The starting design is a 126-residue nanobody modelled against the proteolytic subunit of the ATP-dependent Clp protease from flowering plants (Mesangiospermae).

Target sequence: MPIGVPKVPFRSPGEEDALWVDVNRLYRERLLFLGQEIDSEISNQLIGLMIYLSIEDNKKDLYLFINSPGGWVIPGIAIYDTMQFVIPDVHTICMGLAASMGSLILVGGKITKRLAFPHARVMIHQPACYFYEAQTIDFILEAEELLKLREMLTKIYVQRTGKSLWIISEDLERDIFMSAMEARLYGIVDIVAI

Starting design: AVQLQASGGGFVQPGGSLRLSCAASGFTFNVFVMGWFRQAPGKEREFVSAISGAGRYTYYADSVKGRFTISRDNSKNTVYLQMNSLRAEDTATYYCARIIRDGDDGYARVDDVDVWGQGTQVTVSS

The predicted pose of the binder on its target:
């Protein structure tokens, strides 16, 4: 079974069949959802779905809806890299919140196809601490590796927004929430939906 | 509505000082690069100074470097321009600006500004 199968459908009387069908139908309509904190599990699911849908039809766009406070850096980067790798364009749509690694995924959508709903909030704050998931062992990244990750994230935002390195570097160290229009002006999204 | 209200202009003798203020409203002030431009009669509007959202990075046109100091108070949504050692050639209307694109040389161009203040006149004369 591909890793792209949704893990937790909601069930209720009359909605159980409709919810399952609606999720399968959304999946068939190439609609993907990141509606939680980013960890290895949701990252693997989204990656699997993107790859599967790309293999199924590499000429039809993918749509990734985002409502996420962020999460783990490496799982977030894996989602971002997969979005760049697959042949179909990936639309990103911010609903509610795209913060930290969630905003990295938002900015990673195809240029001209990144969208925020009118009341969405966006924040590009980098995580203060990085951990690897490995056999229940917590690791502390050495300072050199942390700096490399920070530089990589900064470079991505520079490339994707068109803002200068010094502006992105400063803003990644701060807790700033942008409105949808401010995110468009910043260069994180291209369109504010009405 | 996004508004920029500049004040603090006036008449001053050469060598004197003025402090311009620009109060901002209607947007998340500390996200944006803010700056000052000026326009002398018969000339094009030119870049004077810029300051990053947190205030860590500042930039100055060569003609004002060392004499002008830009600063901001994010708690008051206000950007300032302290102008010292004023010269006759500093006579201009000074405009507060919200800058949405920055150059890698630190200068902003008129096309990089999306919101202008109404301007405040600075006149340096004997």
């Amino acid at each position: 079974m591909p890793i792209g199968v949704p893990k937790v459908p909601f069930r209720s009387p009359g909605e159980e069949d409709a919810l399952w069908v609606d999720v399968n139908r959304l999946y068939r309509e190439r609609l993907l959802f990141l509606g939680q904190e980013i960890d290895s599990e949701i990252s693997n699911q989204l990656i699997g779905l993107m790859i599967y849908l790309s293999i199924e039809d590499n000429k039809k766009d993918l749509y990734l809806f985002i409502n996420s406070p962020g999460g783990w850096v490496i799982p977030g980067i894996a989602i971002y890299d997969t979005m760049q790798f697959v042949i179909p364009d990936v639309h990103t749509i911010c609903m509610g919140l795209a913060a930290s690694m969630g905003s990295l995924i938002l900015v990673g959508g195809k240029i001209t196809k990144r969208l925020a709903f009118p009341h969405a909030r966006v924040m590009i704050h980098q995580p203060a601490c990085y951990f690897y998931e490995a056999q229940t062992i917590d690791f502390i990244l050495e300072a050199e590796e942390l700096l490399k990750l920070r530089e990589m994230l900064t470079k991505i935002y520079v490339q994707r927004t068109g803002k200068s390195l010094w502006i992105i570097s400063e803003d990644l160290e701060r807790d700033i929430f942008m409105s949808a229009m401010e995110a468009r002006l910043y260069g994180i999204v291209d369109i504010v939906a009405i | 509505a996004v508004q920029l209200q500049a004040s603090g202009g006036g008449f001053v003798q050469p060598g004197g000082s003025l402090r311009l203020s620009c109060a901002a409203s209607g947007f998340t002030f500390n996200v944006f690069v803010m700056g000052w431009f000026r326009q002398a009669p018969g000339k094009e509007r030119e870049f004077v100074s810029a300051i990053s959202g947190a205030g860590r990075y500042t930039y100055y046109a060569d003609s004002v470097k060392g004499r002008f100091t830009i600063s901001r108070d994010n708690s008051k949504n206000t950007v300032y321009l302290q102008m010292n050692s004023l010269r006759a050639e500093d006579t201009a209307t000074y405009y507060c600006a919200r800058i949405i694109r920055d150059g890698d040389d630190g200068y902003a161009r008129v096309d990089d500004v999306d919101v202008w203040g109404q301007g405040t006149q600075v006149t340096v004369s004997s």

All structures and outcomes here are predictions, with no measured affinities behind them. Numbering runs sequentially along each chain, without an antibody scheme.

All three binding loops reach a patch of helices and loops near the end of the target sequence. In the binder's CDR1, Thr28 and Asn30 hydrogen-bond to target Glu182 and Arg174 respectively, while Val31 and Phe32 supply nonpolar contacts. CDR2 gathers around target Trp166 and Glu170. In CDR3, Ile100 bonds to target Lys163, and Asp102 to target Ser164. Each mutant is compared with the baseline, the best design so far, beginning with this one.

## Mutant 1: Gly53Pro

What does Gly53Pro do in the binder's CDR2?

Prediction: Predicted affinity is lower, and the baseline stays. The Gly53 backbone hydrogen-bonds to target Glu170, whereas the mutant cannot be placed reliably. Proline has no amide hydrogen to donate and restricts the backbone, either of which could disrupt that bond.

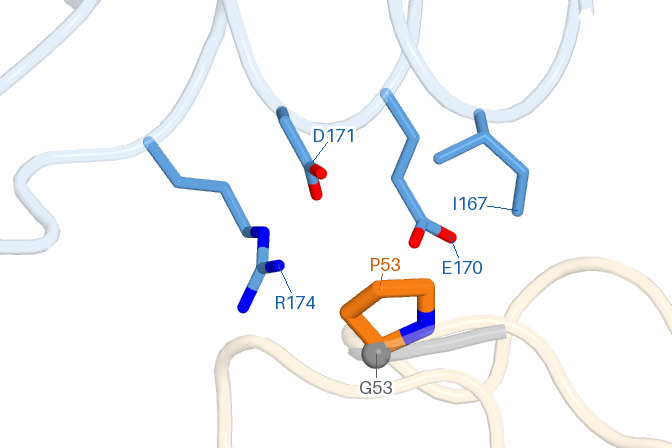
Gly53Pro laid onto the baseline pose, with the old residue gray, the new one orange and target Ile167, Glu170, Asp171 and Arg174 blue. In every panel, a dashed line is a polar contact in that particular model; only those that persist from model to model count as bonds in the text.

## Mutant 2: Asp102Gln

How does the binder respond to Asp102Gln in CDR3?

Prediction: The mutation lowers predicted affinity and is dropped. Asp102 hydrogen-bonds to target Ser164. Glutamine is longer and uncharged, and its extra reach may fit poorly against this target loop, though the mutant's position is too uncertain to tell.

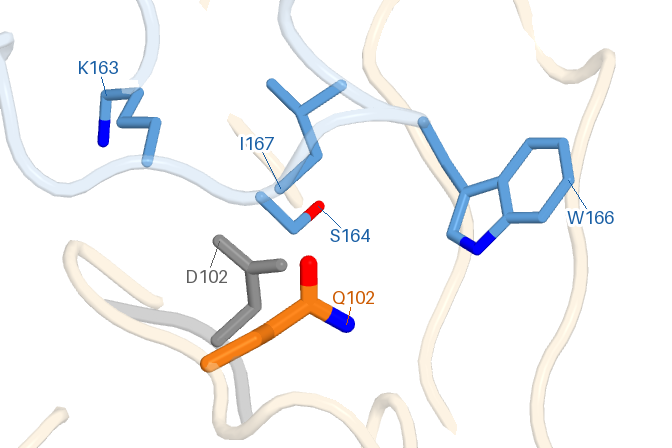
Asp102Gln beside target Lys163, Ser164, Trp166 and Ile167.

## Mutant 3: Tyr59Trp

What comes of exchanging aromatic side chains in CDR2 with Tyr59Trp?

Prediction: Affinity is predicted to be lower, so the baseline stands. Tyr59 only grazes target Trp166, and no dependable arrangement emerges with tryptophan. The larger double ring may be hard to accommodate at this edge of the interface.

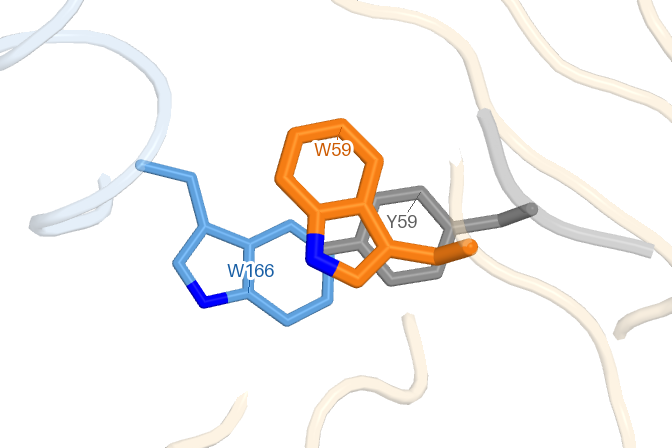
Tyr59Trp next to target Trp166.

## Mutant 4: Asn30Phe and Tyr59Phe

What if Asn30Phe in CDR1 is paired with Tyr59Phe in CDR2?

Prediction: The pair has lower predicted affinity and is set aside. In the baseline, the Asn30 backbone bonds to target Arg174 and Tyr59 brushes target Trp166; the mutant's contacts are uncertain. One mutation adds a bulky ring and the other removes a hydroxyl, and this comparison cannot separate their effects.

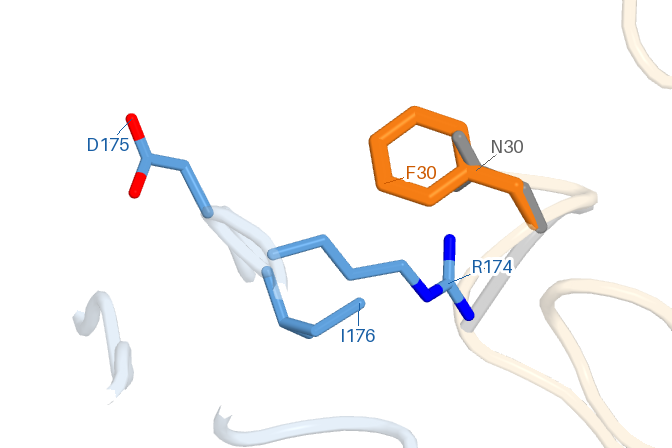
Asn30Phe with target Arg174, Asp175 and Ile176.

## Mutant 5: Ser52Thr and Tyr57Ile

How does CDR2 take the branched side chains of Ser52Thr and Tyr57Ile?

Prediction: Predicted affinity comes out lower, and neither is kept. Ser52 hydrogen-bonds to target Glu170 and rests against target Trp166, while Tyr57 lies against both. The mutant has no clear placement. Threonine's added methyl could crowd the site, or isoleucine could fail to replace tyrosine's broad face.

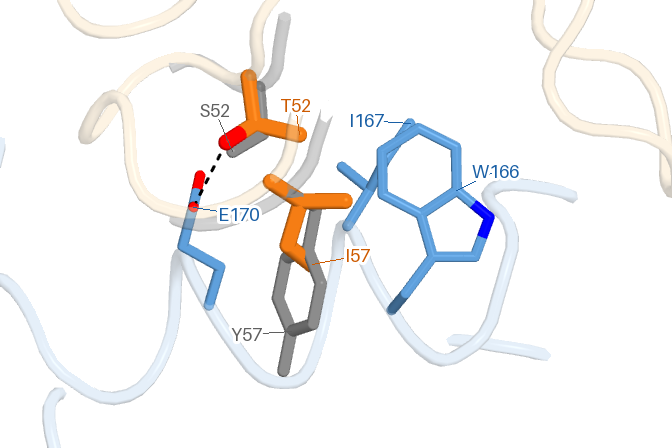
Ser52Thr and Tyr57Ile near target Trp166, Ile167 and Glu170.

## Mutant 6: Phe27Asp

What happens when Phe27Asp puts an acid in CDR1?

Prediction: The result is lower predicted affinity, so Phe27 remains. Its ring makes only glancing contact with target Glu182, and the mutant does not settle convincingly on the target. Aspartate may repel that glutamate, or the ring may be needed to support the loop's shape.

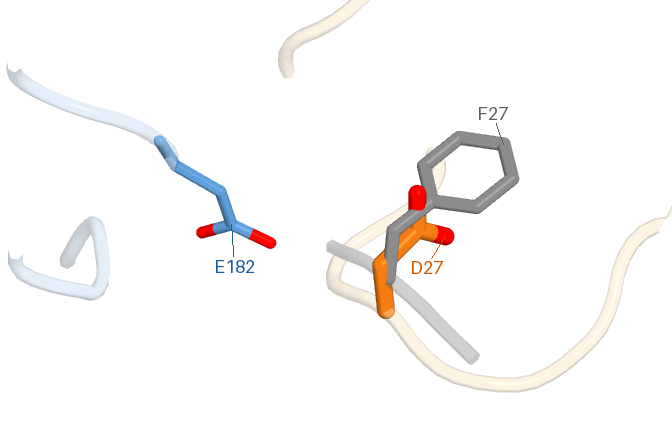
Phe27Asp overlaid on the baseline pose near target Glu182.

## Mutant 7: Val31Asp and Ser52His

How do Val31Asp in CDR1 and Ser52His in CDR2 fare together?

Prediction: They lower predicted affinity and are discarded. Val31 nestles against target Ile176, Met178 and Tyr186, and Ser52 meets target Trp166 and Glu170. The new contacts are unresolved. Burying a charge on a nonpolar patch is usually costly, and histidine may be too large for serine's place, so either could be responsible.

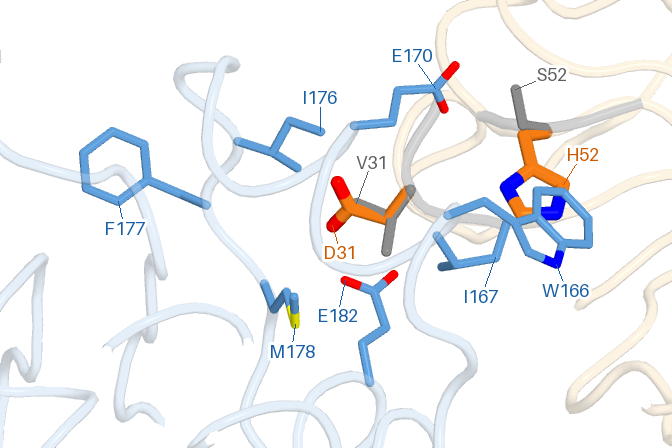
Val31Asp and Ser52His on the baseline pose, with target residues including Trp166, Glu170, Ile176 and Met178.

## Mutant 8: Ser52Arg and Asp114Trp

What is the effect of Ser52Arg in CDR2 with Asp114Trp in CDR3?

Prediction: Computed affinity is lower, leaving the baseline unchanged. Ser52 bonds to target Glu170, Asp114 just reaches target Leu185, and neither replacement can be located with confidence. Arginine could in principle pair with glutamate, but may be too long here. The bulky tryptophan may also contribute.

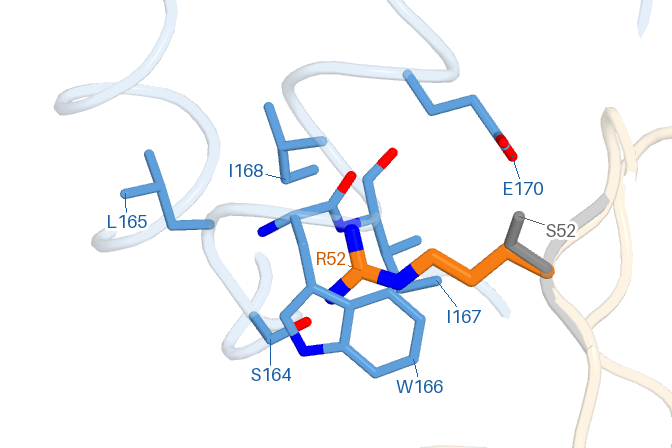
Ser52Arg superimposed on the baseline pose, with target residues including Trp166, Ile167 and Glu170.

## Mutant 9: Ala54Asp and Ile100Arg

What follows from adding charges through Ala54Asp in CDR2 and Ile100Arg in CDR3?

Prediction: This mutant is lower in predicted affinity and goes no further. Ala54 sits against target Glu170 and Arg174, bonding to the glutamate through its backbone, while the Ile100 backbone bonds to target Lys163. The mutant's binding mode is unclear. Each mutation brings a charge near a like charge, so repulsion is plausible at either site.

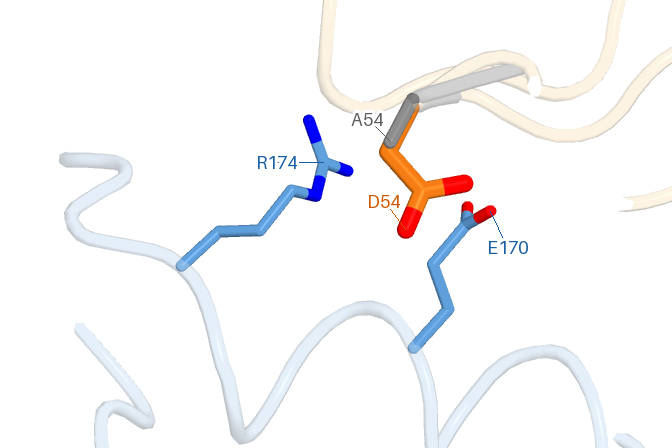
Ala54Asp laid onto the baseline pose beside target Glu170 and Arg174.

## Mutant 10: Phe27Lys and Ser52His

Where do Phe27Lys in CDR1 and Ser52His in CDR2 take the design?

Prediction: Toward lower predicted affinity, so both are dropped. Phe27 skims target Glu182 and Ser52 bonds to target Glu170, but the mutant yields no trustworthy contacts. Every mutant replacing Ser52 so far fares worse, which suggests a tight site, although each carries a second mutation.

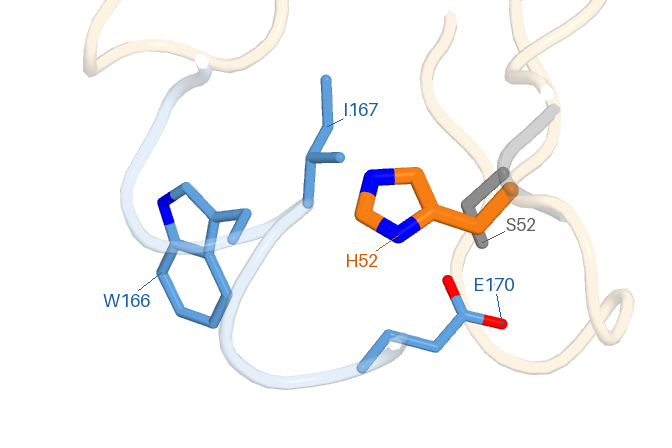
Ser52His among target Trp166, Ile167 and Glu170.

## Mutant 11: Thr28Glu

What does Thr28Glu change in CDR1?

Prediction: It gives lower predicted affinity, and threonine stays. Thr28 hydrogen-bonds to target Glu182 through both backbone and side chain, while the mutant's placement is doubtful. Glutamate replaces a hydroxyl donor with a negative charge, probably a poor partner for another acid.

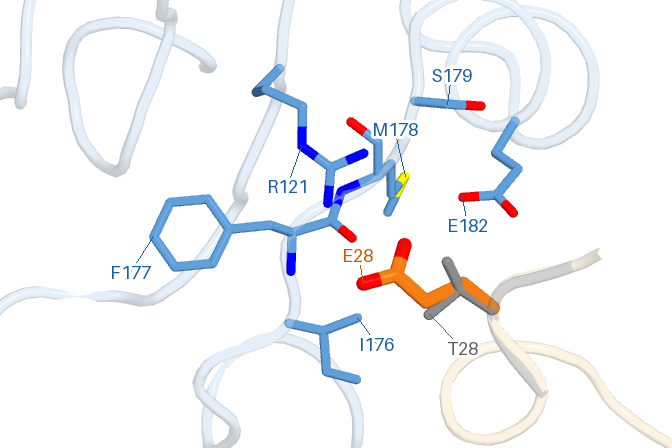
Thr28Glu on the baseline pose, with target residues including Ile176, Met178 and Glu182.

## Mutant 12: Asn30Gly

What happens when Asn30Gly removes a side chain from CDR1?

Prediction: Predicted affinity is much higher, and this mutant becomes the baseline. Gly30 makes the same backbone hydrogen bond to target Arg174 as Asn30, so the contacts alone do not explain the gain. Glycine may let the loop hold that bond with less strain, an idea compatible with the loss in the mutant containing Asn30Phe.

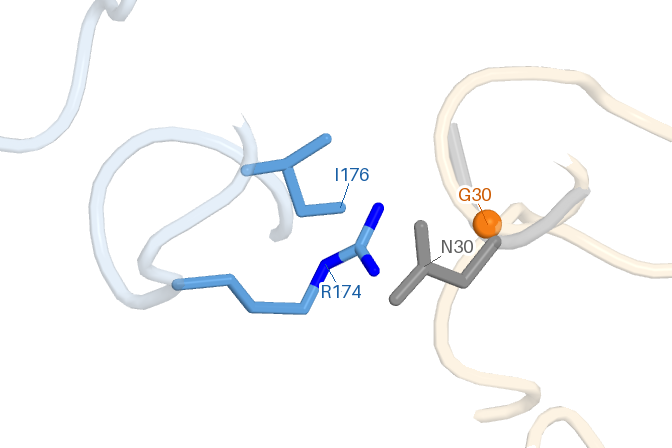
Asn30Gly beside target Arg174 and Ile176.

## Mutant 13: Asp102Ser and Gly103Ala

With Gly30 in place, what do Asp102Ser and Gly103Ala do in CDR3?

Prediction: They make predicted affinity much lower, and the pair is rejected. In this baseline, Asp102 bonds to the backbone and side chain of target Ser164 and leans on target Ile167, while Gly103 lightly touches Ser164. The mutant has no reliable fit. Losing the carboxylate or stiffening the loop could each matter.

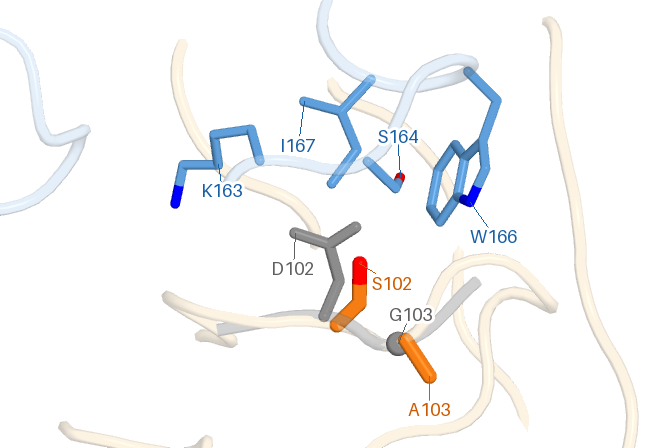
Asp102Ser and Gly103Ala with target Lys163, Ser164, Trp166 and Ile167.

## Mutant 14: Asp102Ser

How does Asp102Ser fare alone?

Prediction: Affinity is again predicted to be much lower, and the baseline holds. Ser102 only grazes target Ser164, Trp166 and Ile167, giving up aspartate's hydrogen bonds. The binder's Gly103 gains a backbone bond to Trp166, apparently too little to compensate. A large loss therefore does not require Gly103Ala.

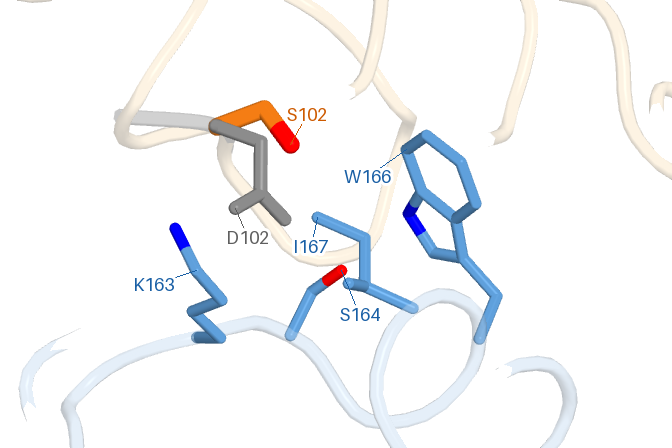
Asp102Ser near target Lys163, Ser164, Trp166 and Ile167.

## Mutant 15: Asp102Ser and Arg109Asp

What if Asp102Ser comes with Arg109Asp, further along CDR3?

Prediction: Predicted affinity is higher, and both mutations join the baseline. In place of aspartate's contacts with target Ser164 and Ile167, Ser102 makes a backbone hydrogen bond to Ser164 and rests against target Trp166. The binder's Gly103 again bonds to Trp166.

Comparison with the previous mutant credits the turnaround to Arg109Asp, yet neither arginine nor aspartate at 109 keeps steady contact with the target. The charge reversal may act indirectly, through the shape or overall charge of CDR3. Its effect without Ser102 is untested.

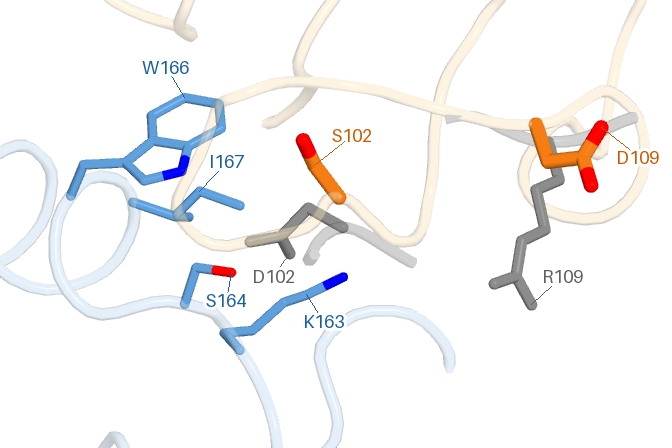
Asp102Ser and Arg109Asp, shown with target Lys163, Ser164, Trp166 and Ile167.

## Mutant 16: Ile100Gln and Asp104Tyr

How does this CDR3 respond to Ile100Gln and Asp104Tyr?

Prediction: With much lower predicted affinity, so neither is carried forward. In the baseline, the Ile100 backbone bonds to target Lys163 and Asp104 bonds to target Ser164; the mutant cannot be positioned with certainty. Tyrosine may be too large to reproduce aspartate's bond, or polar glutamine may unsettle the loop.

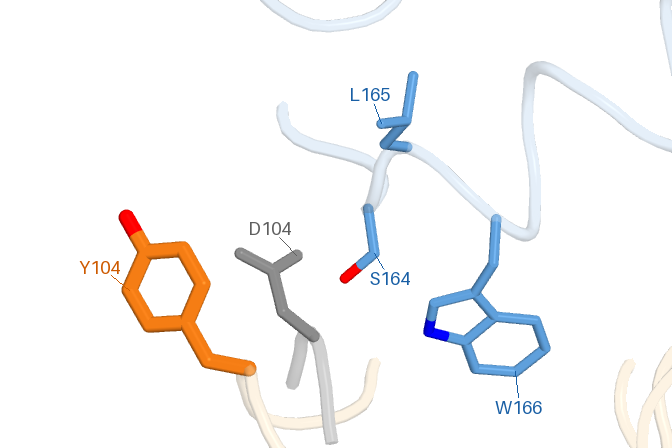
Asp104Tyr overlaid on the baseline pose beside target Ser164, Leu165 and Trp166.

## Mutant 17: Tyr59Phe

What does Tyr59Phe in CDR2 do as a single mutation?

Prediction: It brings higher predicted affinity and is kept. Both Tyr59 in this baseline and Phe59 lie against target Trp166, so no new contact explains the gain. A less polar ring of similar size may suit that surface, whereas the tryptophan tried earlier adds bulk. The result also points to Asn30Phe as the likelier liability in mutant 4, though the baselines differ.

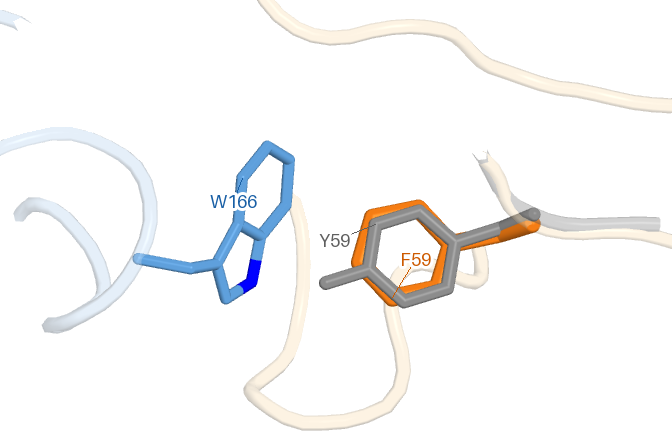
Tyr59Phe alongside target Trp166.

## What does this target want from a binder?

The best design carries Asn30Gly, Tyr59Phe, Asp102Ser and Arg109Asp. Its predicted affinity is much higher than the starting design's, and its interface is modelled with confidence.

Final sequence: AVQLQASGGGFVQPGGSLRLSCAASGFTFGVFVMGWFRQAPGKEREFVSAISGAGRYTFYADSVKGRFTISRDNSKNTVYLQMNSLRAEDTATYYCARIIRSGDDGYADVDDVDVWGQGTQVTVSS

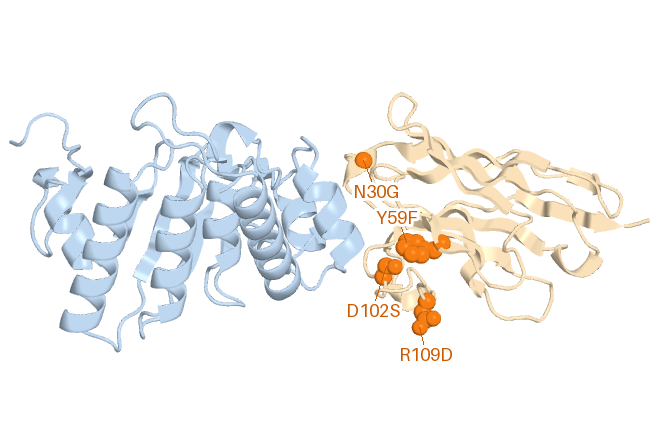
The whole final complex, with the target pale blue, the binder pale orange and side chains that differ from the start as orange spheres.

In CDR2, the predictions favor small residues at binder positions 52 to 54, where the Ser52 hydroxyl and the backbones of Gly53, Ala54 and nearby Arg56 hydrogen-bond to target Glu170. Aromatic Tyr57 and Phe59, joined by Val33, cover target Trp166.

In CDR1, they favor Thr28 as a donor to target Glu182, glycine at 30 beside target Arg174, and nonpolar Val31 and Phe32 against the target surface formed by Ile176, Met178 and Leu185. In CDR3, they favor backbone bonds from Ile100, Ser102 and Gly103 to the target stretch from Lys163 to Trp166, supported by Asp104 bonding to target Ser164. Serine at 102 is favored only alongside Asp109.

The predictions disfavor proline at binder position 53, acids at 27 or 28, tryptophan at 59 and glutamine at 102. With less certainty, because the mutations come in pairs, they also argue against larger residues at 30, 52, 103 or 104, acids at 31 or 54, and replacing Tyr57 or Ile100.